Nanobody mutations against the flagellar export chaperone FliS

A lone tryptophan, directly after a glycine, marks this site on FliS, a flagellar export chaperone from Gammaproteobacteria. The helices around it present leucines, isoleucines and a tyrosine, along with an asparagine and several glutamates.

Target sequence: MRRAIKMYNHMNAQTQLTDASPHKVIQLLMAGAIDRLIKVSAMMENGSGNYHDTLANAIDIILALNSALDMEKGGEISENLNALYDYMQLQLVQANIEKDHKKVDEVVELIKTIKDGWDQISDQV

Starting nanobody: QLQLVESGGGLVQAGGSMRLSCAASRNVVAYVVGWHRQAPGKQRELVAKILVTKTKYADSVKGRFTISRDNTKNTVYLQMNSLKVEDTAVYYCAARGVLSEVGYWGQGTQVTVSS

A model of the two together, with the target as the first chain:
């Protein structure tokens, strides 16, 4: 969790979140990755602009999400999320090599699917 | 809504092979997709499941069945080799989001293994 808070504060230059719940931090990281990858996909498709920094930032967010998993207490759910985040990273690397914006779009939809499930989980004290 | 349609079932001789297909209405990479079966008079049991490349099999089918996926077709397959009469069942495709308790089920496809 400390890495996730650190990553969120780094990517958001406006206001650092010092009191955000772990659940909220993960929601914000997922939203941040989605926003960045939508921009990357558009730039890849149009052949315009330099998307490489934005893509690297999105990959760092995915790595932070992966590092926030509790593999000991999370059981099968954490193992499944780990596999999905690894897949996303591999797809984004391949998307950049091939300039294939459709692979970026796939990763956007995967994160949205995970986020939809995450948002349905209550934020407990 | 996620829709799942099974195909590929039918009659096969013992020792034979058959491949089942589960076509999804959208990308299911973020879903745990599984094949379940229900033999007459028995409870439905998990046969195999896949998430991304991670697979798990029931002991009764390990080494004979292989689950796989083709994400370009939104399809999950069950390759069944060395079929036995005891593999006779209705086979159902099911998918569940990684963080969801709620699953989606197909209509089922009959597999009949004759001696």

Structures and mutation effects alike come from a computer model of the interface, not from measurement. Numbering is sequential along each chain and follows no antibody scheme. Every mutant is made from, and compared with, the best nanobody so far, called the reference.

Mutant 1. K49H replaces a CDR2 lysine that forms a salt bridge with target Glu76. The mutation is predicted to be harmless but brings no gain, so Lys49 stays. The histidine only grazes Glu76, and binder Ala30 loses contact with target Leu84. The salt bridge seems to contribute little, as is common for charge pairs exposed to water.

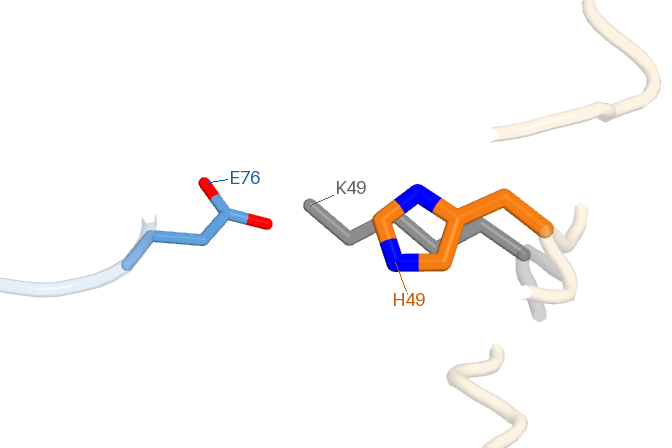
K49H beside target Glu76, with the old side chain in gray, the new one in orange and the target in blue. The close-ups each come from a single predicted structure, whose polar contacts are dashed; the text counts only contacts that most of the models share.

Mutant 2. V98F enlarges a CDR3 valine that rests against target Asn80, Leu81 and Leu84. This mutant comes out behind in the prediction and is dropped. The model cannot place it reliably, leaving no new contacts to inspect. A plausible reading is that a space suited to valine cannot take an aromatic ring.

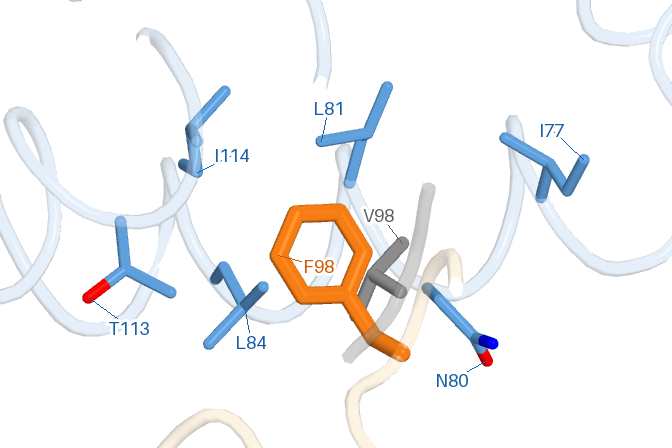
V98F among target residues including Asn80, Leu81 and Leu84.

Mutant 3. L99I moves the branch point of the CDR3 leucine lying against target Gly117, Trp118 and Ile121. The prediction is essentially unchanged, and Leu99 is kept. Isoleucine holds those contacts and adds target Leu81, while binder Ala30 and Val52 both lose target Leu84. The local gain may be offset by looser packing in the other loops.

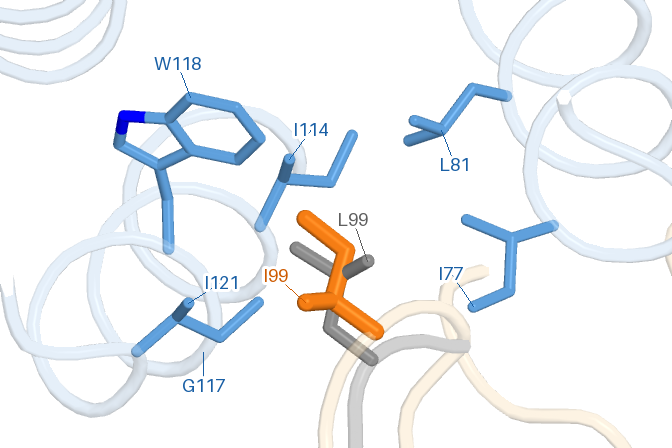
L99I with target Leu81, Gly117, Trp118 and Ile121.

Mutant 4. L51F puts a ring in place of the CDR2 leucine that touches target Asn80 and Leu84. The modelled interface deteriorates, and the reference stands. Phenylalanine reaches the same residues, but binder Lys54, Val98 and Leu99 lose target Ala83, Leu84 and Ile121, respectively. The extra bulk probably props the nanobody away from the helices.

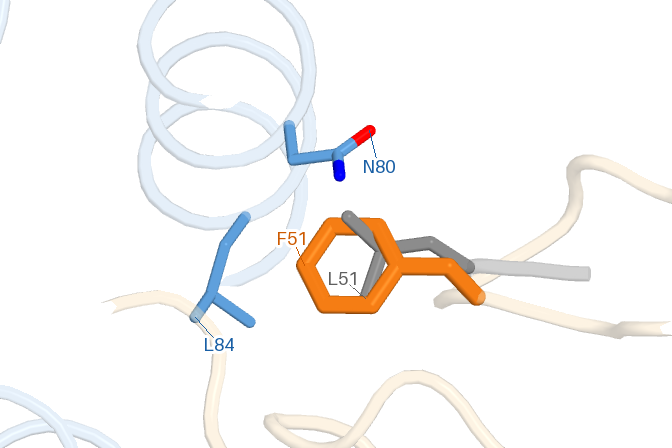
L51F next to target Asn80 and Leu84.

Mutant 5. L51T shrinks that same leucine over target Asn80 and Leu84, and R96K swaps a CDR3 arginine that has no lasting target contact. The pair is predicted to stabilize the complex, and both mutations enter the reference. Thr51 touches only Asn80, and Lys96 finds no steady partner. Binder Thr53 takes over from Lys54 against target Ala83, while binder Leu99 trades target Ile121 for Leu81. A small polar side chain may suit the asparagine's surroundings, though this mutant cannot separate the two mutations.

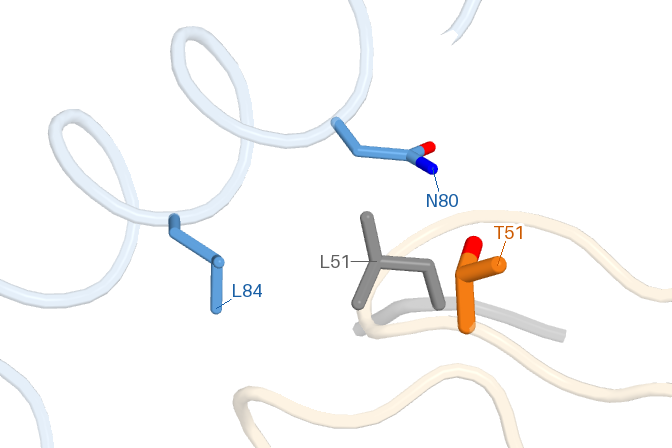
L51T next to target Asn80 and Leu84.

Mutant 6. V29I extends a CDR1 valine that contacts target Tyr87 and Leu110, while L99M replaces the leucine nestled against target Leu81, Ile114, Gly117 and Trp118. The predicted effect is strongly negative, and neither is kept. No dependable binding geometry emerges. Both mutations preserve hydrophobic character, which suggests a problem of shape or flexibility at one or both positions.

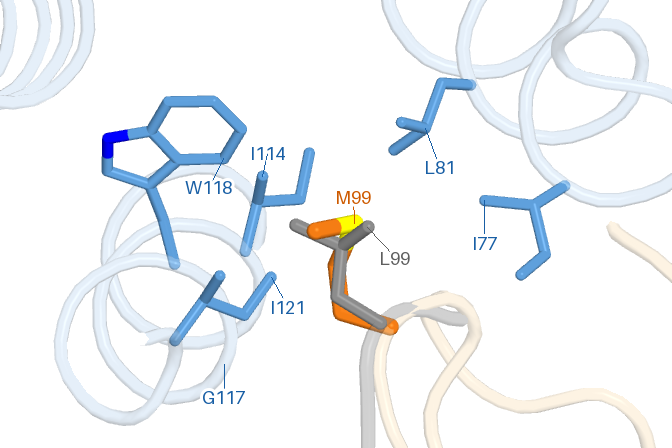
L99M with target Leu81, Ile114, Gly117 and Trp118.

Mutant 7. A30M lengthens a CDR1 alanine tucked against target Leu84, Leu110 and Thr113, and V98S replaces the valine on target Asn80, Leu81 and Leu84. Together they are predicted to be very harmful and are discarded. The model settles on no trustworthy arrangement. Methionine might overfill a tight space, and serine might put a hydroxyl against leucines with nothing to bond to, but neither can be blamed alone.

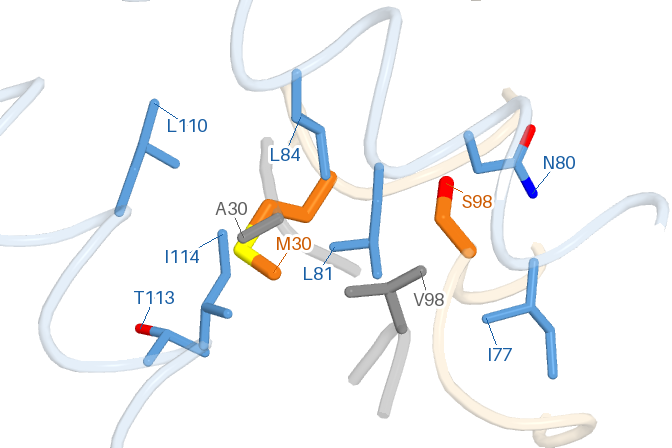
A30M and V98S amid target Asn80, Leu81, Leu84, Leu110 and Thr113.

Mutant 8. N27D and Y31R add charges to CDR1, where Asn27 hydrogen-bonds to target Glu106 and Tyr31 leans on target Thr113. The mutant comes out far behind in the prediction, leaving the reference as it is. Its placement on FliS is uncertain. Aspartate would replace a hydrogen-bond donor with a negative charge beside a glutamate, a likely cost, although the arginine could also be responsible.

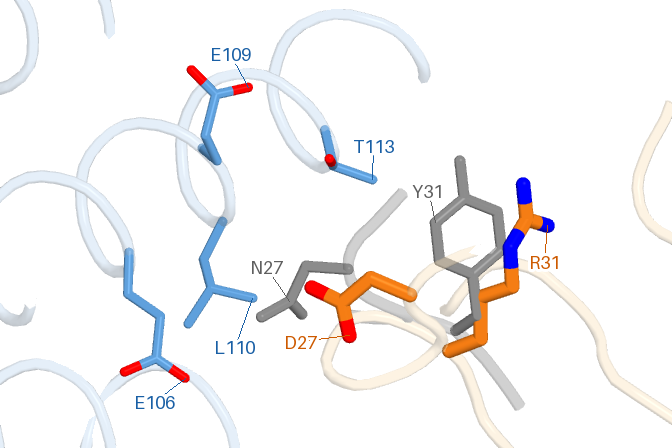
N27D and Y31R with target Glu106, Glu109, Leu110 and Thr113.

Mutant 9. V29L gives more reach to the CDR1 position that touches target Tyr87 and Leu110. The modelled interface improves, making this the new reference. Leu29 keeps both contacts and adds target Leu84. In CDR2, Thr51 and Thr53 gain hydrogen bonds to target Asn80 and Val52 settles against it, although some packing on target Ala83, Leu84 and Tyr87 is lost elsewhere. A longer side chain that branches farther from the backbone may let both loops seat better.

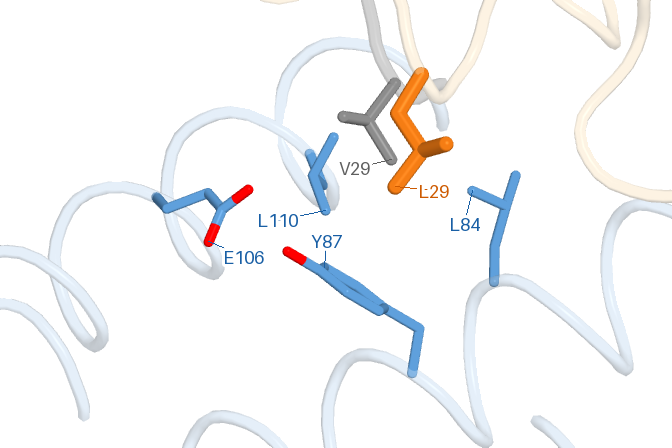
V29L with target Leu84, Tyr87, Glu106 and Leu110.

Mutant 10. T53H replaces the CDR2 threonine now hydrogen-bonded to target Asn80. The predicted effect is neutral, so Thr53 remains. Histidine lies against target Ala83 instead, and binder Thr51 and Val52 lose their new links to Asn80. Target Leu84 exchanges binder Leu29 for Val98 as a partner. Apparently CDR2 has more than one acceptable way to meet this helix.

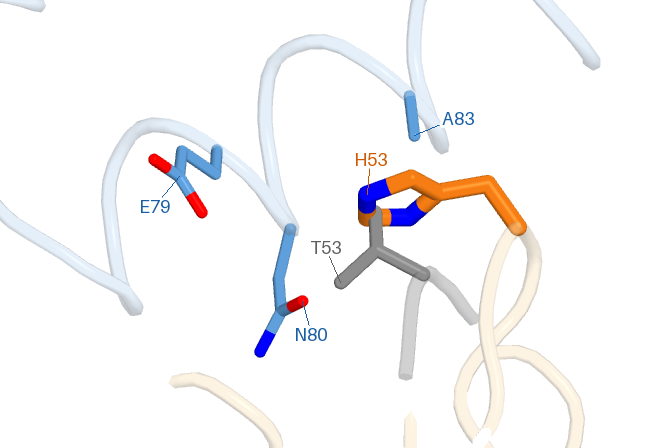
T53H near target Glu79, Asn80 and Ala83.

Mutant 11. A30K places a long, charged side chain where the binder's alanine meets target Leu84 and Thr113. It is predicted to destabilize the complex severely and is not kept. The model offers no reliable contacts for it. Since the mutant containing methionine here also fares badly, the simplest inference is that there is little room beyond a methyl group. Burying a charge could add to the cost.

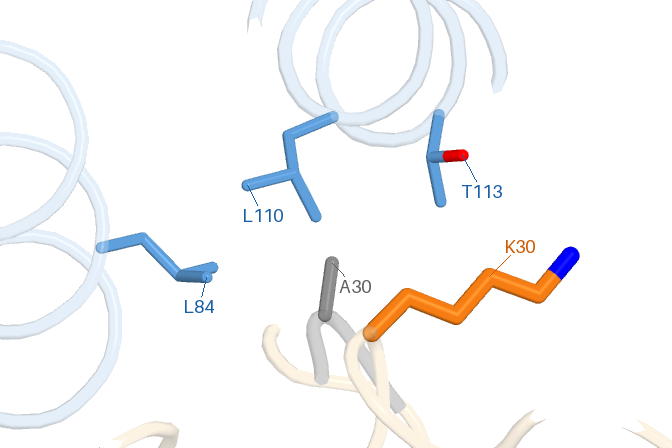
A30K facing target Leu84, Leu110 and Thr113.

Mutant 12. L29E puts an acid in place of the binder leucine touching target Leu84, Tyr87 and Leu110. In the prediction it falls far behind, and the reference is unchanged. No convincing complex is found. A carboxylate would probably cover these hydrophobic residues poorly and be repelled by nearby target Glu106.

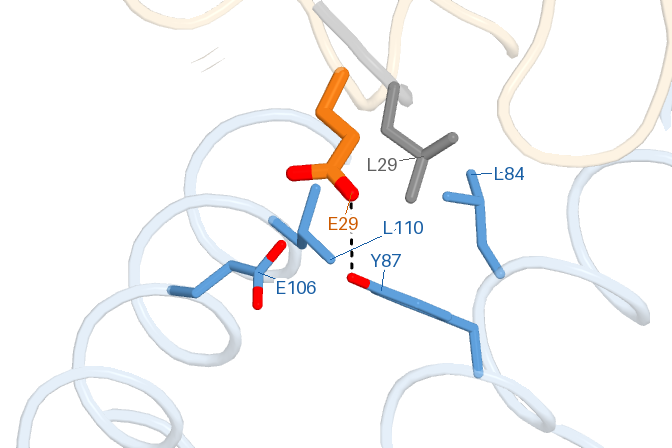
L29E with target Leu84, Tyr87, Glu106 and Leu110.

Mutant 13. L29R brings a positive charge to the same spot, replacing the leucine on target Leu84, Tyr87 and Leu110. The mutation is predicted to be helpful and is carried forward. Arg29 gives up Leu84 but still lies against Tyr87 and Leu110, adding a hydrogen bond to Tyr87 and a salt bridge with target Glu106. The backbone of binder Val52 now bonds to target Asn80 in place of Thr51 and Thr53, and CDR3 gains packing on target Leu84 and Ile114. Arginine likely suits this boundary because its hydrocarbon stem covers nonpolar surface while its tip reaches the acid.

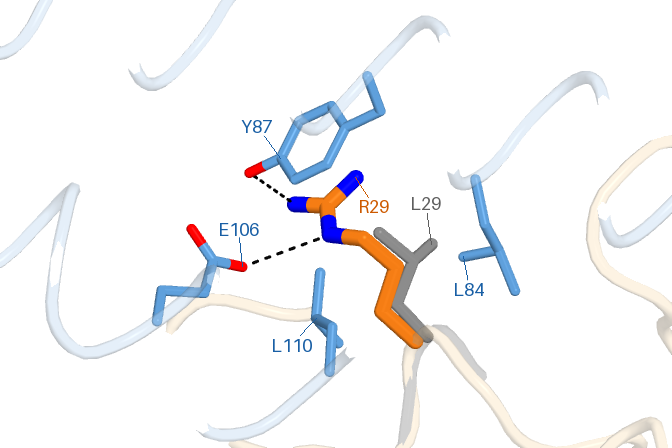
L29R with target Leu84, Tyr87, Glu106 and Leu110.

Mutant 14. T51L restores the original CDR2 leucine where threonine only brushes target Glu76 and Asn80. The modelled interface deteriorates sharply, so Thr51 stays. Leucine regains target Asn80 and Leu84, and its CDR2 neighbours pick up target Ala83 and Tyr87. However, binder Arg29 loses its packing on Tyr87 and Leu110, and binder Asn27 loses its bond to target Glu106. As with phenylalanine, bulk here seems to cost contacts in another loop. This supports L51T as the useful part of mutant 5, though the background differs.

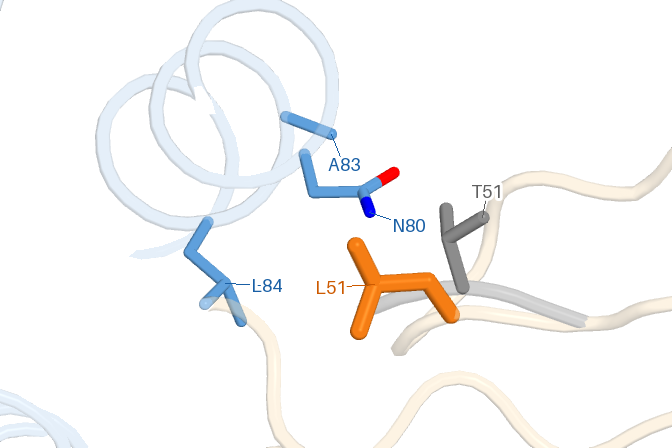
T51L near target Asn80, Ala83 and Leu84, with the old binder superimposed on the new pose.

Mutant 15. L99I returns in the current reference, where the leucine contacts target Leu81, Ile114, Gly117 and Trp118. The predicted effect is negative, and leucine is retained. Isoleucine keeps all these partners and adds target Ile77, while binder Val98 gains target Leu81, so the contacts do not explain the result. A mutation that is neutral in one background need not be neutral in another.

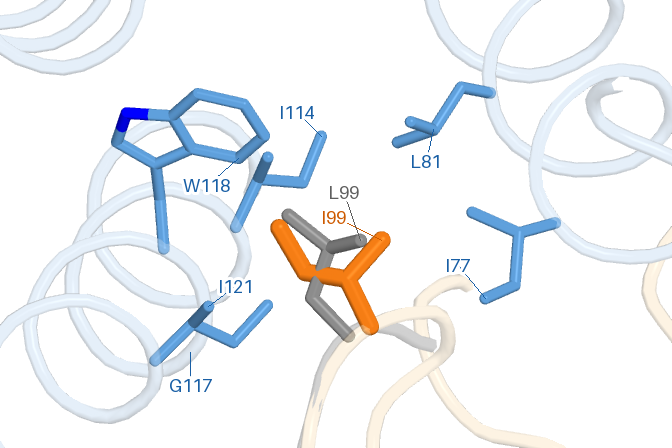
L99I with target Ile77, Leu81, Ile114, Gly117 and Trp118.

Mutant 16. Y31D replaces the CDR1 tyrosine resting on target Thr113, and T51L again replaces the threonine that skims target Glu76 and Asn80. The combination is predicted to be highly destabilizing and is set aside. Asp31 has no steady contact, Leu51 meets target Asn80 and Leu84, and the nanobody shifts. Binder Asn27 lets go of target Glu106, and binder Arg29 of target Tyr87. T51L alone already carries a large penalty, so the aspartate's share is unknown.

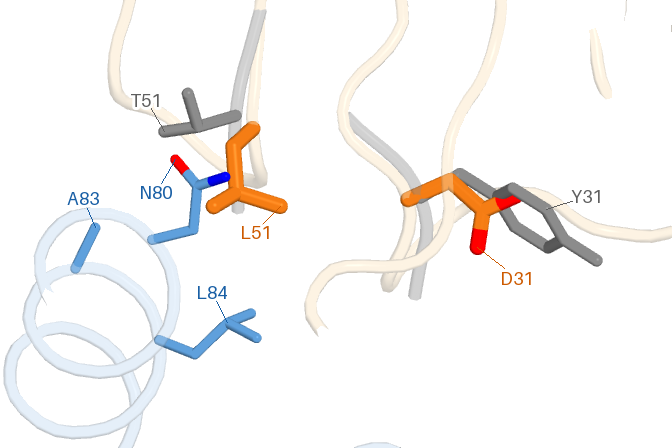
T51L and Y31D with target Asn80, Ala83 and Leu84, the old binder overlaid on the new pose.

Mutant 17. Y31H substitutes a smaller ring for the binder tyrosine on target Thr113. It comes out about level in the prediction, and Tyr31 is kept. Histidine hardly reaches Thr113. Binder Thr53 gains a hydrogen bond to target Asn80, which loses its backbone bond with binder Val52 and its contact with binder Val98. The salt bridge from binder Lys49 to target Glu76 also disappears, again suggesting that it is dispensable.

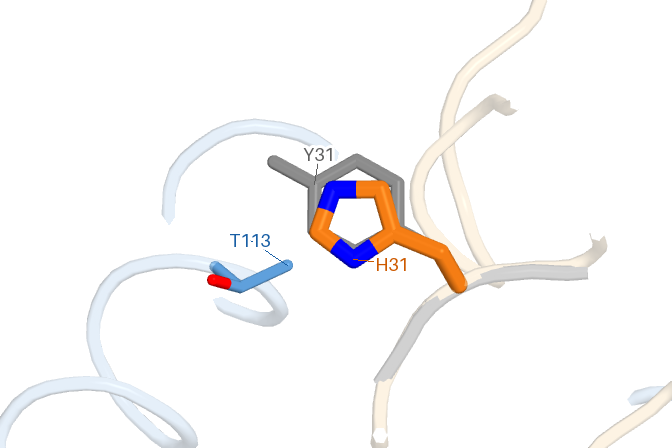
Y31H beside target Thr113.

Mutant 18. R29I replaces the binder arginine that covers target Tyr87 and Leu110, hydrogen-bonds to that tyrosine and pairs with target Glu106. It is predicted to be very harmful, and Arg29 stays. The model finds no secure placement. Lost polar bonds are unlikely to be the whole story, since valine and leucine both allow a defined complex. Isoleucine, also present in mutant 6, may fit poorly because it combines branching near the backbone with more bulk than valine.

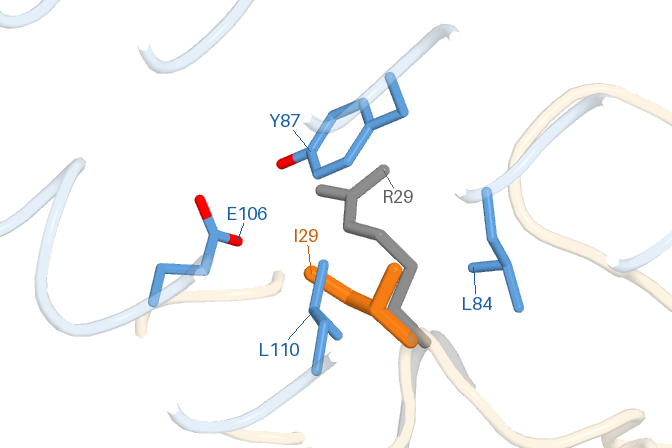
R29I with target Leu84, Tyr87, Glu106 and Leu110.

The best design overall is mutant 13, which differs from the start by V29R, L51T and R96K. It comes out far ahead of the starting nanobody in the prediction, and its interface is modelled with confidence.

Final nanobody: QLQLVESGGGLVQAGGSMRLSCAASRNVRAYVVGWHRQAPGKQRELVAKITVTKTKYADSVKGRFTISRDNTKNTVYLQMNSLKVEDTAVYYCAAKGVLSEVGYWGQGTQVTVSS

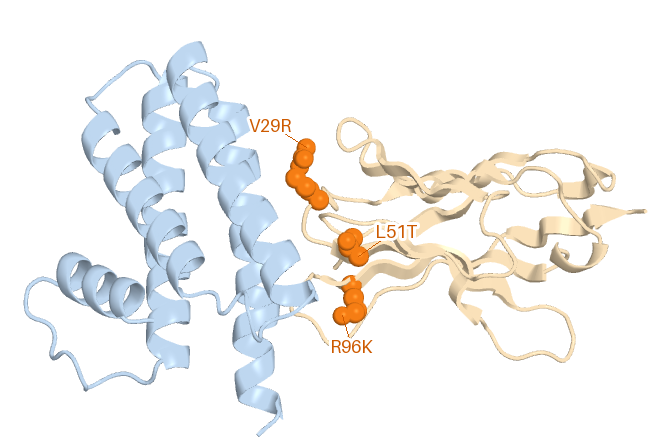
The whole final complex, with FliS in pale blue, the nanobody in pale orange and the side chains that differ from the start as orange spheres.

Against this face of FliS, the predictions favor a closely fitted hydrophobic centre. Binder Ala30 sits on target Leu84 and Thr113, binder Val98 on target Asn80 and Leu84, and binder Leu99 on target Leu81, Ile114, Gly117 and Trp118. These positions appear to need a tiny side chain, a compact aliphatic one and a leucine, respectively.

Around that centre, they favor arginine at binder position 29, spanning target Tyr87, Leu110 and Glu106, and a small residue such as threonine at 51. Binder Asn27 supplies hydrogen bonds to target Glu106 and Glu109, though it is never tested alone. Binder positions 31, 49 and 53 each tolerate histidine.

The predictions disfavor glutamate or isoleucine at binder position 29, lysine at 30, large hydrophobic residues at 51 and phenylalanine at 98. Extra packing in CDR2 appears to be a poor trade whenever it loosens the hold of CDR1.